# A minibinder against a Neobacillus PspA/IM30 family protein

The target was a PspA/IM30 family protein from Neobacillus.

Target sequence: MSMIGRFREIMDRNLNALLEKADDPEKMIALYLQKLKKDLGKIKSETATVMMEEQRAKRAVAECEETIAKMERYAAKATESGNERDARRFLERKTALSAQLAELQEAYHLAAANSQKMKQMHDKLAAEISAVEAAQDDTF

Starting binder sequence: MKKKKKKIIQEMIEDFYEKIEDVIKRAKKKIKKFPTANPDELQDIWIDALDEVQDYQHEFFMQLLELLK

Predicted complex (target, then binder):
Amino acid sequence: MSMIGRFREIMDRNLNALLEKADDPEKMIALYLQKLKKDLGKIKSETATVMMEEQRAKRAVAECEETIAKMERYAAKATESGNERDARRFLERKTALSAQLAELQEAYHLAAANSQKMKQMHDKLAAEISAVEAAQDDTF
Amino acid sequence: MKKKKKKIIQEMIEDFYEKIEDVIKRAKKKIKKFPTANPDELQDIWIDALDEVQDYQHEFFMQLLELLK
Repeated sequence: MSMIGRFREIMDRNLNALLEKADDPEKMIALYLQKLKKDLGKIKSETATVMMEEQRAKRAVAECEETIAKMERYAAKATESGNERDARRFLERKTALSAQLAELQEAYHLAAANSQKMKQMHDKLAAEISAVEAAQDDTF
Repeated sequence: MKKKKKKIIQEMIEDFYEKIEDVIKRAKKKIKKFPTANPDELQDIWIDALDEVQDYQHEFFMQLLELLK
């Protein structure tokens, strides 16, 4: 499913059904609560997806850092052995990986921020569900 | 009396939908201005849009509770 399709599904807030229950406040609140719980399920599922994308981005950074460290060690060994051609090739690869690392780090930071925003939205909606449930109890 | 409340609720729902359409329109405009956006940047724009919709939904609920008191 496309990113636009995923978020459009979550943003679909069809409240016209509430008009059909306008004569009965308790039924209106119950219907609204049912819709909020469905929305919470959608947000929870999307949060899991965004968290998986964050973990993949984190792993990509770690793997790039590990490869850079290897290039440093290989260049040092090549220099000690007098193999200047290989040392130069390893350092050139390290330089290319360092540029890639900067891009991967930026992607990870944005993915982490997206993950945190989704968690906050989940918590906000869960709190609203609790408030609606409290409103139901007060009307008994 | 209940026709008056139903009309008010209908107007509240219409106002809420106008706000959602504005949120979506602004998100689409940001995406058009940012043609080189990668998937994480596009996702950020839509997550921010969703957060705005959630805020409007909260405002709608508070108005509904006040009306039903």

All structures and binding effects here were computed rather than measured, and they may be mistaken.

## 1. L50Q

L50Q made predicted binding weaker than in the starting design, which remained the template, meaning the best design so far. On the binder's second helix, L50 had nestled among target F7, I10, M11 and M121, whereas glutamine kept only M121. Contacts along the binder's first helix also rearranged. A polar amide was probably a poor substitute for leucine in such nonpolar surroundings.

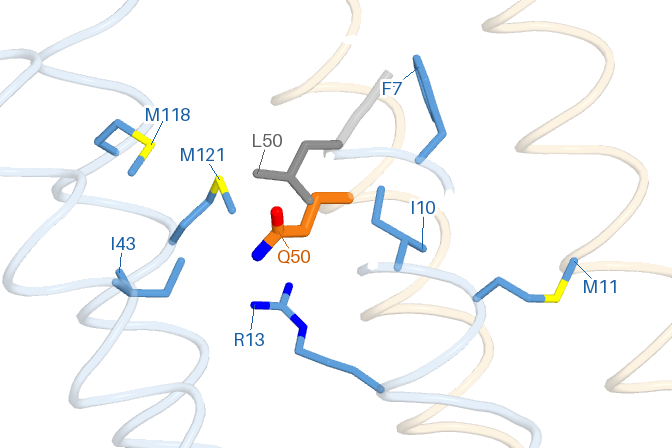
L50Q, with the old side chain in gray, the new one in orange, and target residues including F7, I10, M11 and M121 in blue. Throughout, dashed lines are the polar contacts of just the one model drawn; the text goes by what most predictions agree on, which may be fewer bonds.

## 2. E14L

Set against the template, E14L underperformed in the predictions and was dropped. Neither glutamate nor leucine at this first-helix position made a steady contact with the target. Nearby, binder K6 lost target A22, and binder I9 and Q10 lost target L19, while binder Q57 gained a hydrogen bond to target K35. The effect seemed indirect, and the contacts did not reveal its cause.

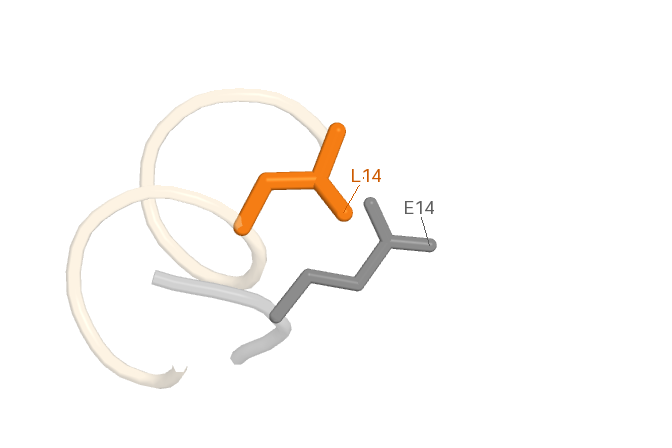
E14L on the binder, with no target residue close enough to be drawn.

## 3. F61V

In the modelled complex, the F61V variant bound less favorably than the template. Valine on the second helix still reached target Y32 and V132, as phenylalanine had, but the binder shifted, and its I9 exchanged target L19 and M28 for P25. The shorter side chain may have kept its partners only at the expense of the fit elsewhere. F61 stayed.

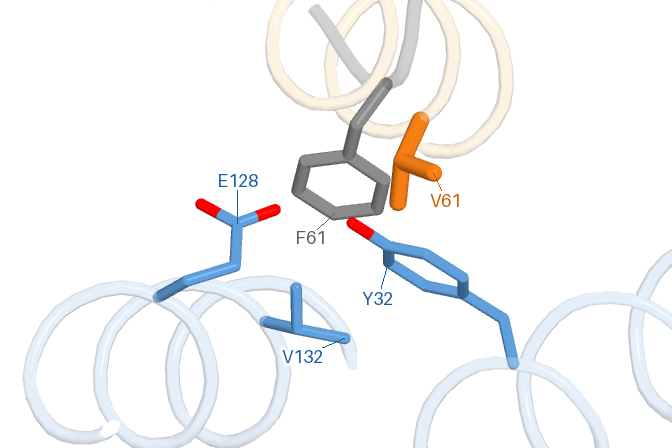
F61V beside target Y32, E128 and V132.

## 4. L64A

Grafting L64A onto the template greatly loosened its predicted grip on the target. L64, toward the end of the second helix, had rested against target M28; with alanine there, the binder could not be placed reliably. A methyl group presumably could not fill the space that leucine had occupied against the methionine, and the change was discarded.

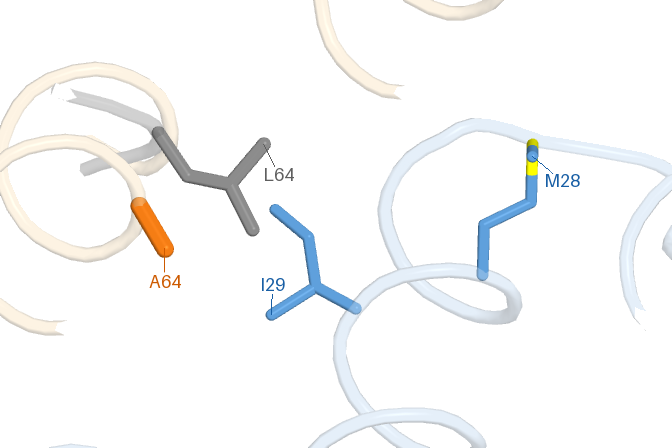
L64A beside target M28 and I29.

## 5. V53P

If V53P were made, the predictions suggested, binding would be severely compromised. V53 had touched target M11 and R13, while proline retained only M11, and the binder moved, rearranging its N-terminal contacts. Proline lacks the backbone amide hydrogen that a helix needs, so distortion in the middle of the second helix probably mattered more than the lost contact. The template kept valine.

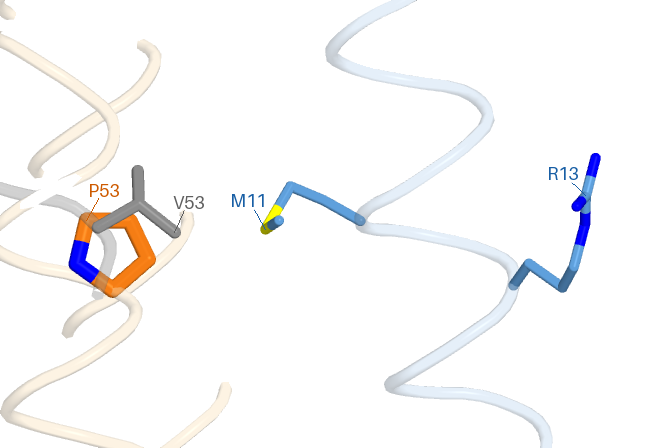
V53P with target M11 and R13.

## 6. I13W

For I13W, predicted binding moved downward, and the variant was set aside. On the first helix, I13 had lain against target L15, N16 and L19, but tryptophan met only L15. The hydrogen bonds from binder Y17 to the backbone of target L15 and from binder Q43 to target E53 also disappeared. The large, flat ring apparently could not settle where isoleucine had.

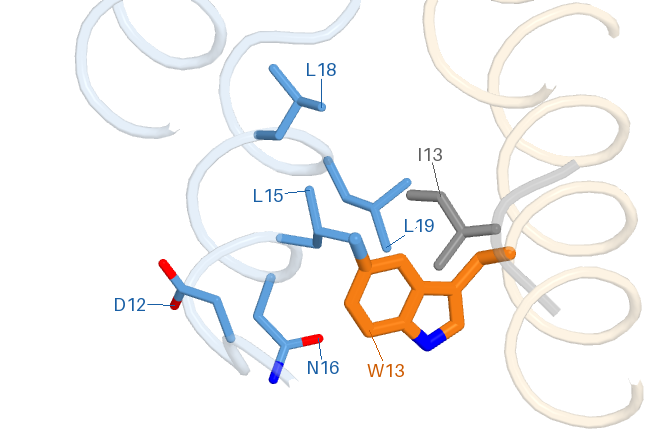
I13W among target residues including L15, N16 and L19.

## 7. L65E

L65E made computed binding far weaker and was not kept. L65, near the end of the second helix, had leaned on target A135, and the glutamate variant had no dependable bound arrangement. A plausible reason was the cost of drawing a carboxylate out of water and against a nonpolar surface.

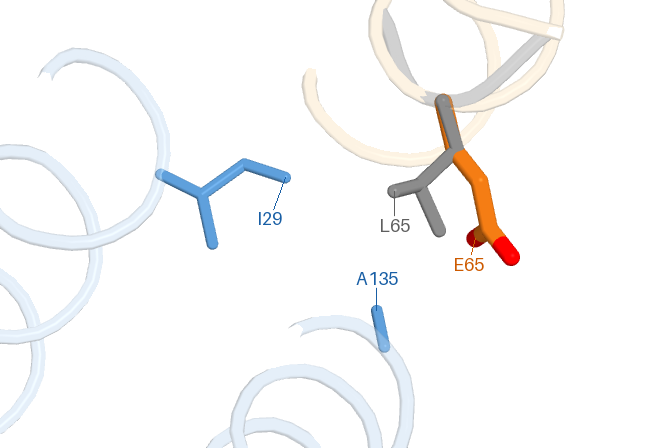
L65E near target I29 and A135, with the variant laid onto the earlier design's pose.

## 8. L68Q

Compared with the template, L68Q fell far short in predicted binding, so leucine stayed. At the binder's C-terminal end, L68 had covered target P25 and I29. With glutamine, the binder's position became too uncertain for contacts to be read. This suggested that nonpolar packing at the tip helped to seat the second helix.

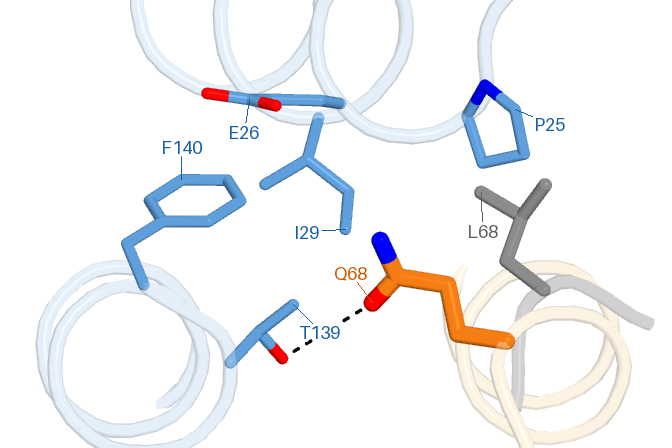
L68Q with nearby target residues, including P25, E26 and I29.

## 9. D40L

In the computed complex, the D40L variant bound more favorably than the template. D40, at the start of the second helix, had touched target L110 and made a backbone hydrogen bond to target N114. Leucine preserved both and added target A107 and A111. The aspartate had formed no salt bridge, so the change probably traded an unpaired charge for a better match to a nonpolar patch. This variant became the template.

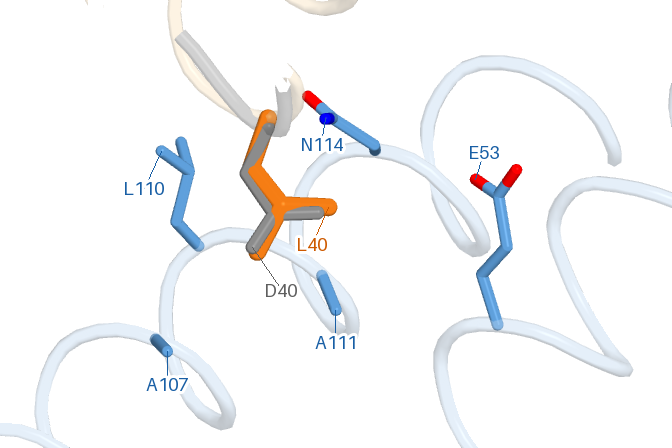
D40L facing target residues including A107, L110, A111 and N114.

## 10. A49L

Adding A49L to the new template sharply weakened its modelled hold on the target. Alanine on the second helix already touched target F7, and leucine found no further partner, while binder K6, I9 and Q10 all lost target L19. The extra bulk may have acted as a wedge, disturbing packing well away from the change. Alanine was retained.

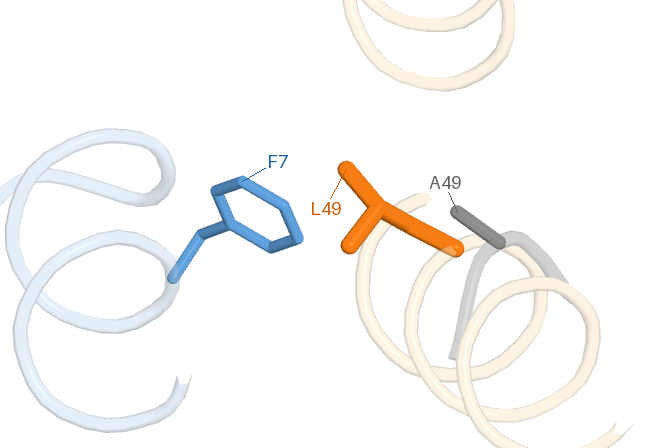
A49L next to target F7.

## 11. I47T

Were I47T introduced, binding would be expected to suffer. On the second helix, I47 had spanned target N114, K117 and M118, whereas threonine reached only K117. The binder also shifted, with its K6 and I9 leaving target L19. Threonine is branched like isoleucine but shorter and polar, so it likely offered too little hydrocarbon surface. The change was dropped.

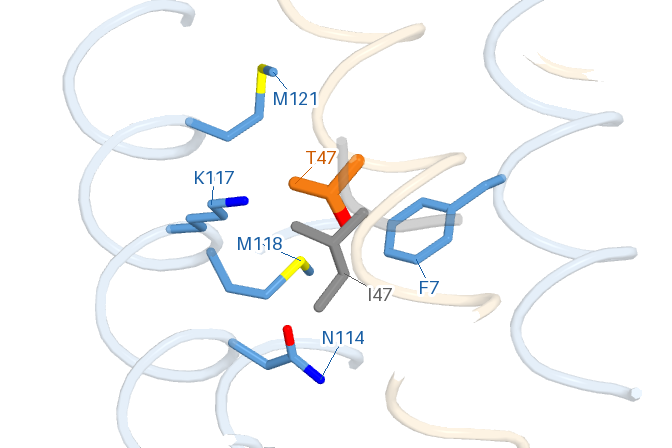
I47T amid target F7, N114, K117, M118 and M121.

## 12. L68S

With L68S, the direction of predicted binding was downward, and the template stood. Where leucine had packed against target P25 and I29, serine only grazed P25. New contacts from binder I9 to target A22 and from binder L64 to target I29 evidently did not compensate. Both polar replacements pointed to a need for nonpolar bulk here, though the contacts did not explain why glutamine had cost more.

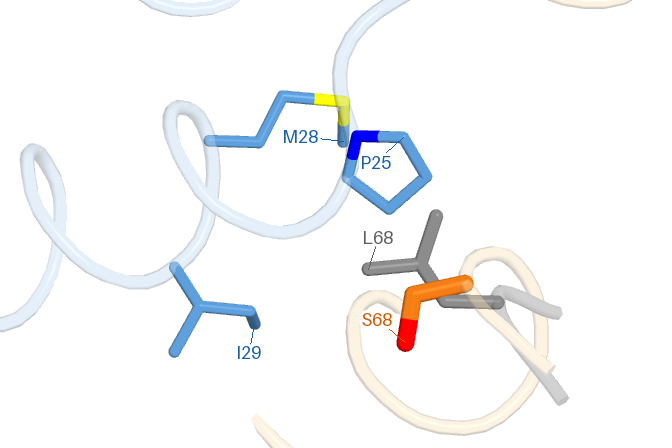
L68S beside target P25, M28 and I29.

## 13. L65M

L65M made no appreciable difference to predicted binding and was not carried forward. In this template L65 only brushed target I29, while methionine packed against both I29 and A135 of the target. The fuller contact brought no clear benefit. Taken with L65E, this suggested that the position tolerated a different nonpolar shape much more readily than a negative charge.

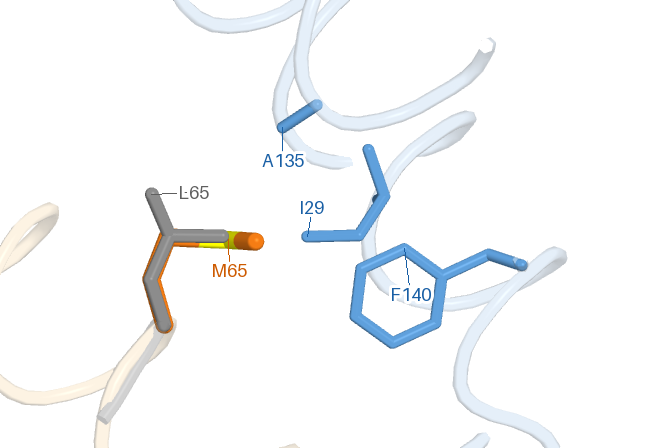
L65M with target I29, A135 and F140.

## 14. L50V

L50V trailed the template in computed binding. Valine kept target F7, M11 and M121 but no longer reached target I10. Binder E41 also lost target L110, and binder Q54 lost target K124. Since glutamine had fallen short as well, this site seemed to require both the reach and the nonpolar character of leucine, which stayed.

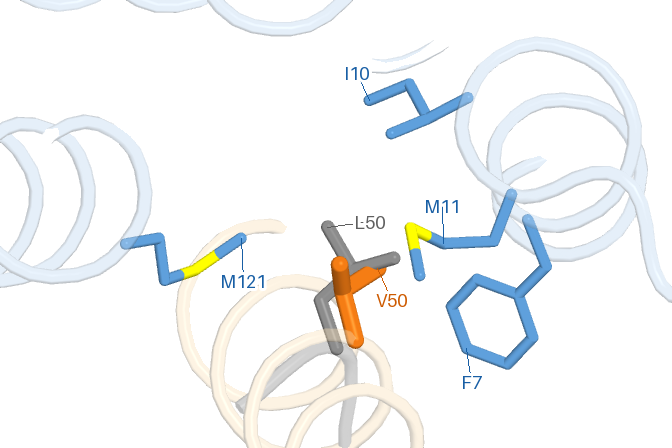
L50V among target F7, I10, M11 and M121.

## 15. Q57V

When modelled with the target, the Q57V variant bound much less favorably than the template and was discarded. Q57, on the second helix, had been linked to target Y32 by a backbone hydrogen bond; with valine, no trustworthy placement emerged. That bond alone hardly explained so large a loss. Valine's shorter reach, lack of an amide or lower helix propensity could each have contributed.

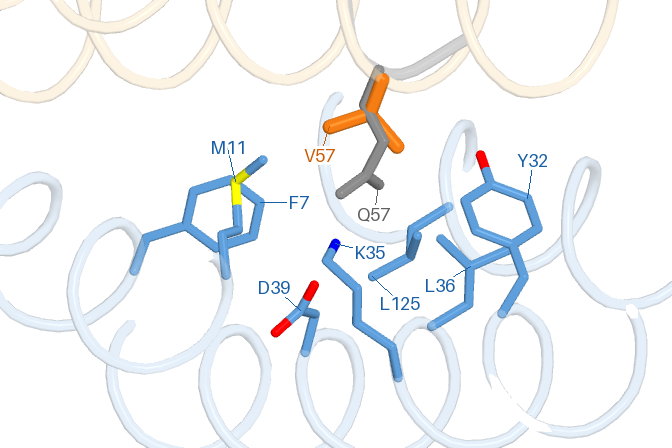
Q57V with surrounding target residues, including Y32, K35, L36 and D39.

## 16. I13Y

Putting I13Y into the template loosened its predicted grip, so isoleucine remained. Of target L15, N16 and L19, tyrosine retained only L19. Binder K6 and Q10 lost that same leucine, and binder Y17 lost a hydrogen bond to the backbone of target R13, although binder I24 gained target M11. As with tryptophan, an aromatic ring appeared too bulky for this part of the first helix.

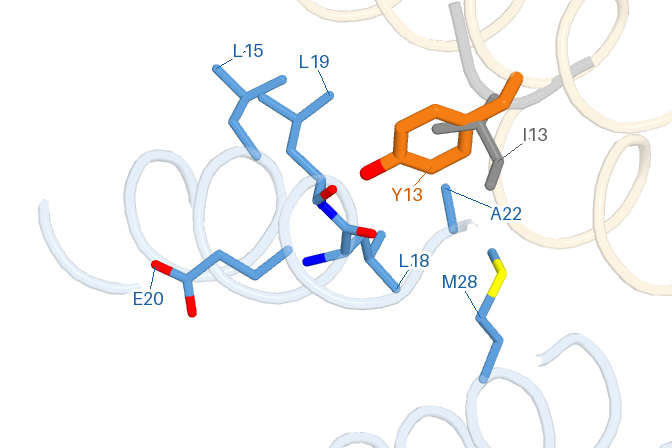
I13Y near target residues including L15, L18 and L19, with the old binder laid onto the new pose.

## 17. I20V

If I20V were made, binding would be predicted to stay about the same. I20, on the first helix, had touched target R13, and the shorter valine had no lasting contact with the target. That interaction therefore seemed to contribute little, perhaps because a flexible arginine makes a loose packing partner. The template kept I20.

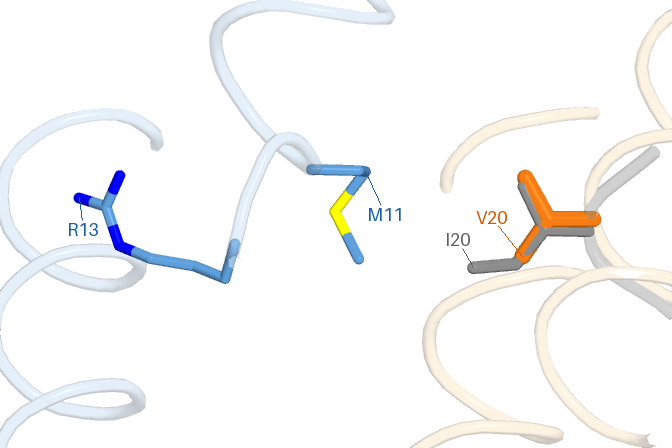
I20V near target M11 and R13.

## 18. F60M

For F60M, predicted binding moved upward, and the change was adopted. On the second helix, F60 had contacted target L15, L18 and Y32, while methionine kept only L15. Binder Q57 now packed against target Y32 in place of its backbone hydrogen bond. Binder E21 lost a salt bridge to target R8, and binder Q54 lost target K124. The contacts did not readily explain the gain, though flexible methionine may have let its neighbors settle more comfortably.

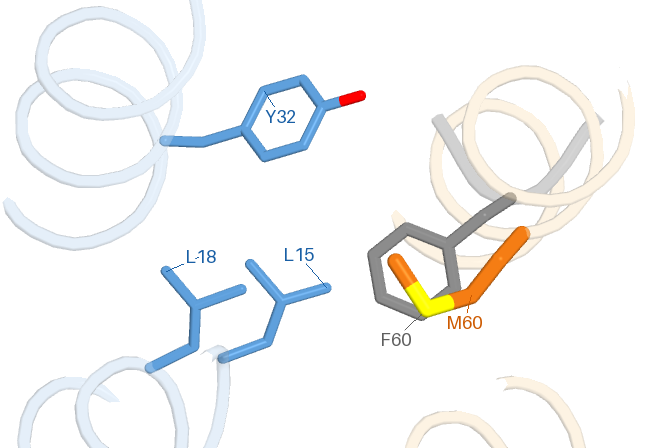
F60M beside target L15, L18 and Y32.

## The final design and what the target favored

The best design carried D40L and F60M. It was predicted to bind far better than the starting design, and its interface was modelled with confidence.

Final binder sequence: MKKKKKKIIQEMIEDFYEKIEDVIKRAKKKIKKFPTANPLELQDIWIDALDEVQDYQHEMFMQLLELLK

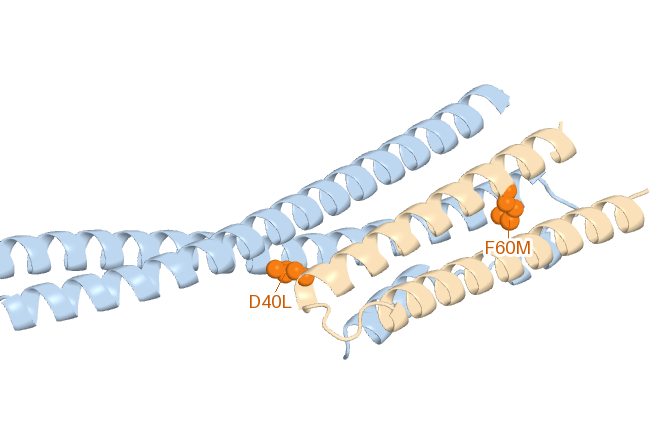
The whole final complex, with the target in pale blue, the binder in pale orange and the side chains changed by D40L and F60M as orange spheres.

The predictions favored a long, largely nonpolar face on the binder's second helix. Leucine suited position 40, against target A107, L110 and A111. In the middle, binder I47 and L50 appeared to need their full aliphatic side chains to meet target F7, I10, M118 and M121, while position 49 did better small. Farther along, the preferences were glutamine at 57, methionine at 60, phenylalanine at 61, and leucines at 64 and 68 against target M28 and P25. Position 65 accepted leucine or methionine. On the first helix, isoleucine was favored at 13, beside target L15, whereas position 20 tolerated shortening.

In the final model, binder W46 also lay against target M3, I4, F7 and M11. Salt bridges joined binder D44 and D48 to target K117, and binder D51 and D55 to target K124. None of these positions was varied, so their importance remained untested.

The changes to avoid, by these predictions, were polar or charged replacements at 47, 50, 65 and 68, smaller side chains at 50, 57, 61 and 64, added bulk at 13 and 49, proline within the second helix, and leucine at 14, which made no steady target contact. Added hydrophobicity was favored where it met a nonpolar patch of the target, and more contacts did not by themselves mean stronger predicted binding.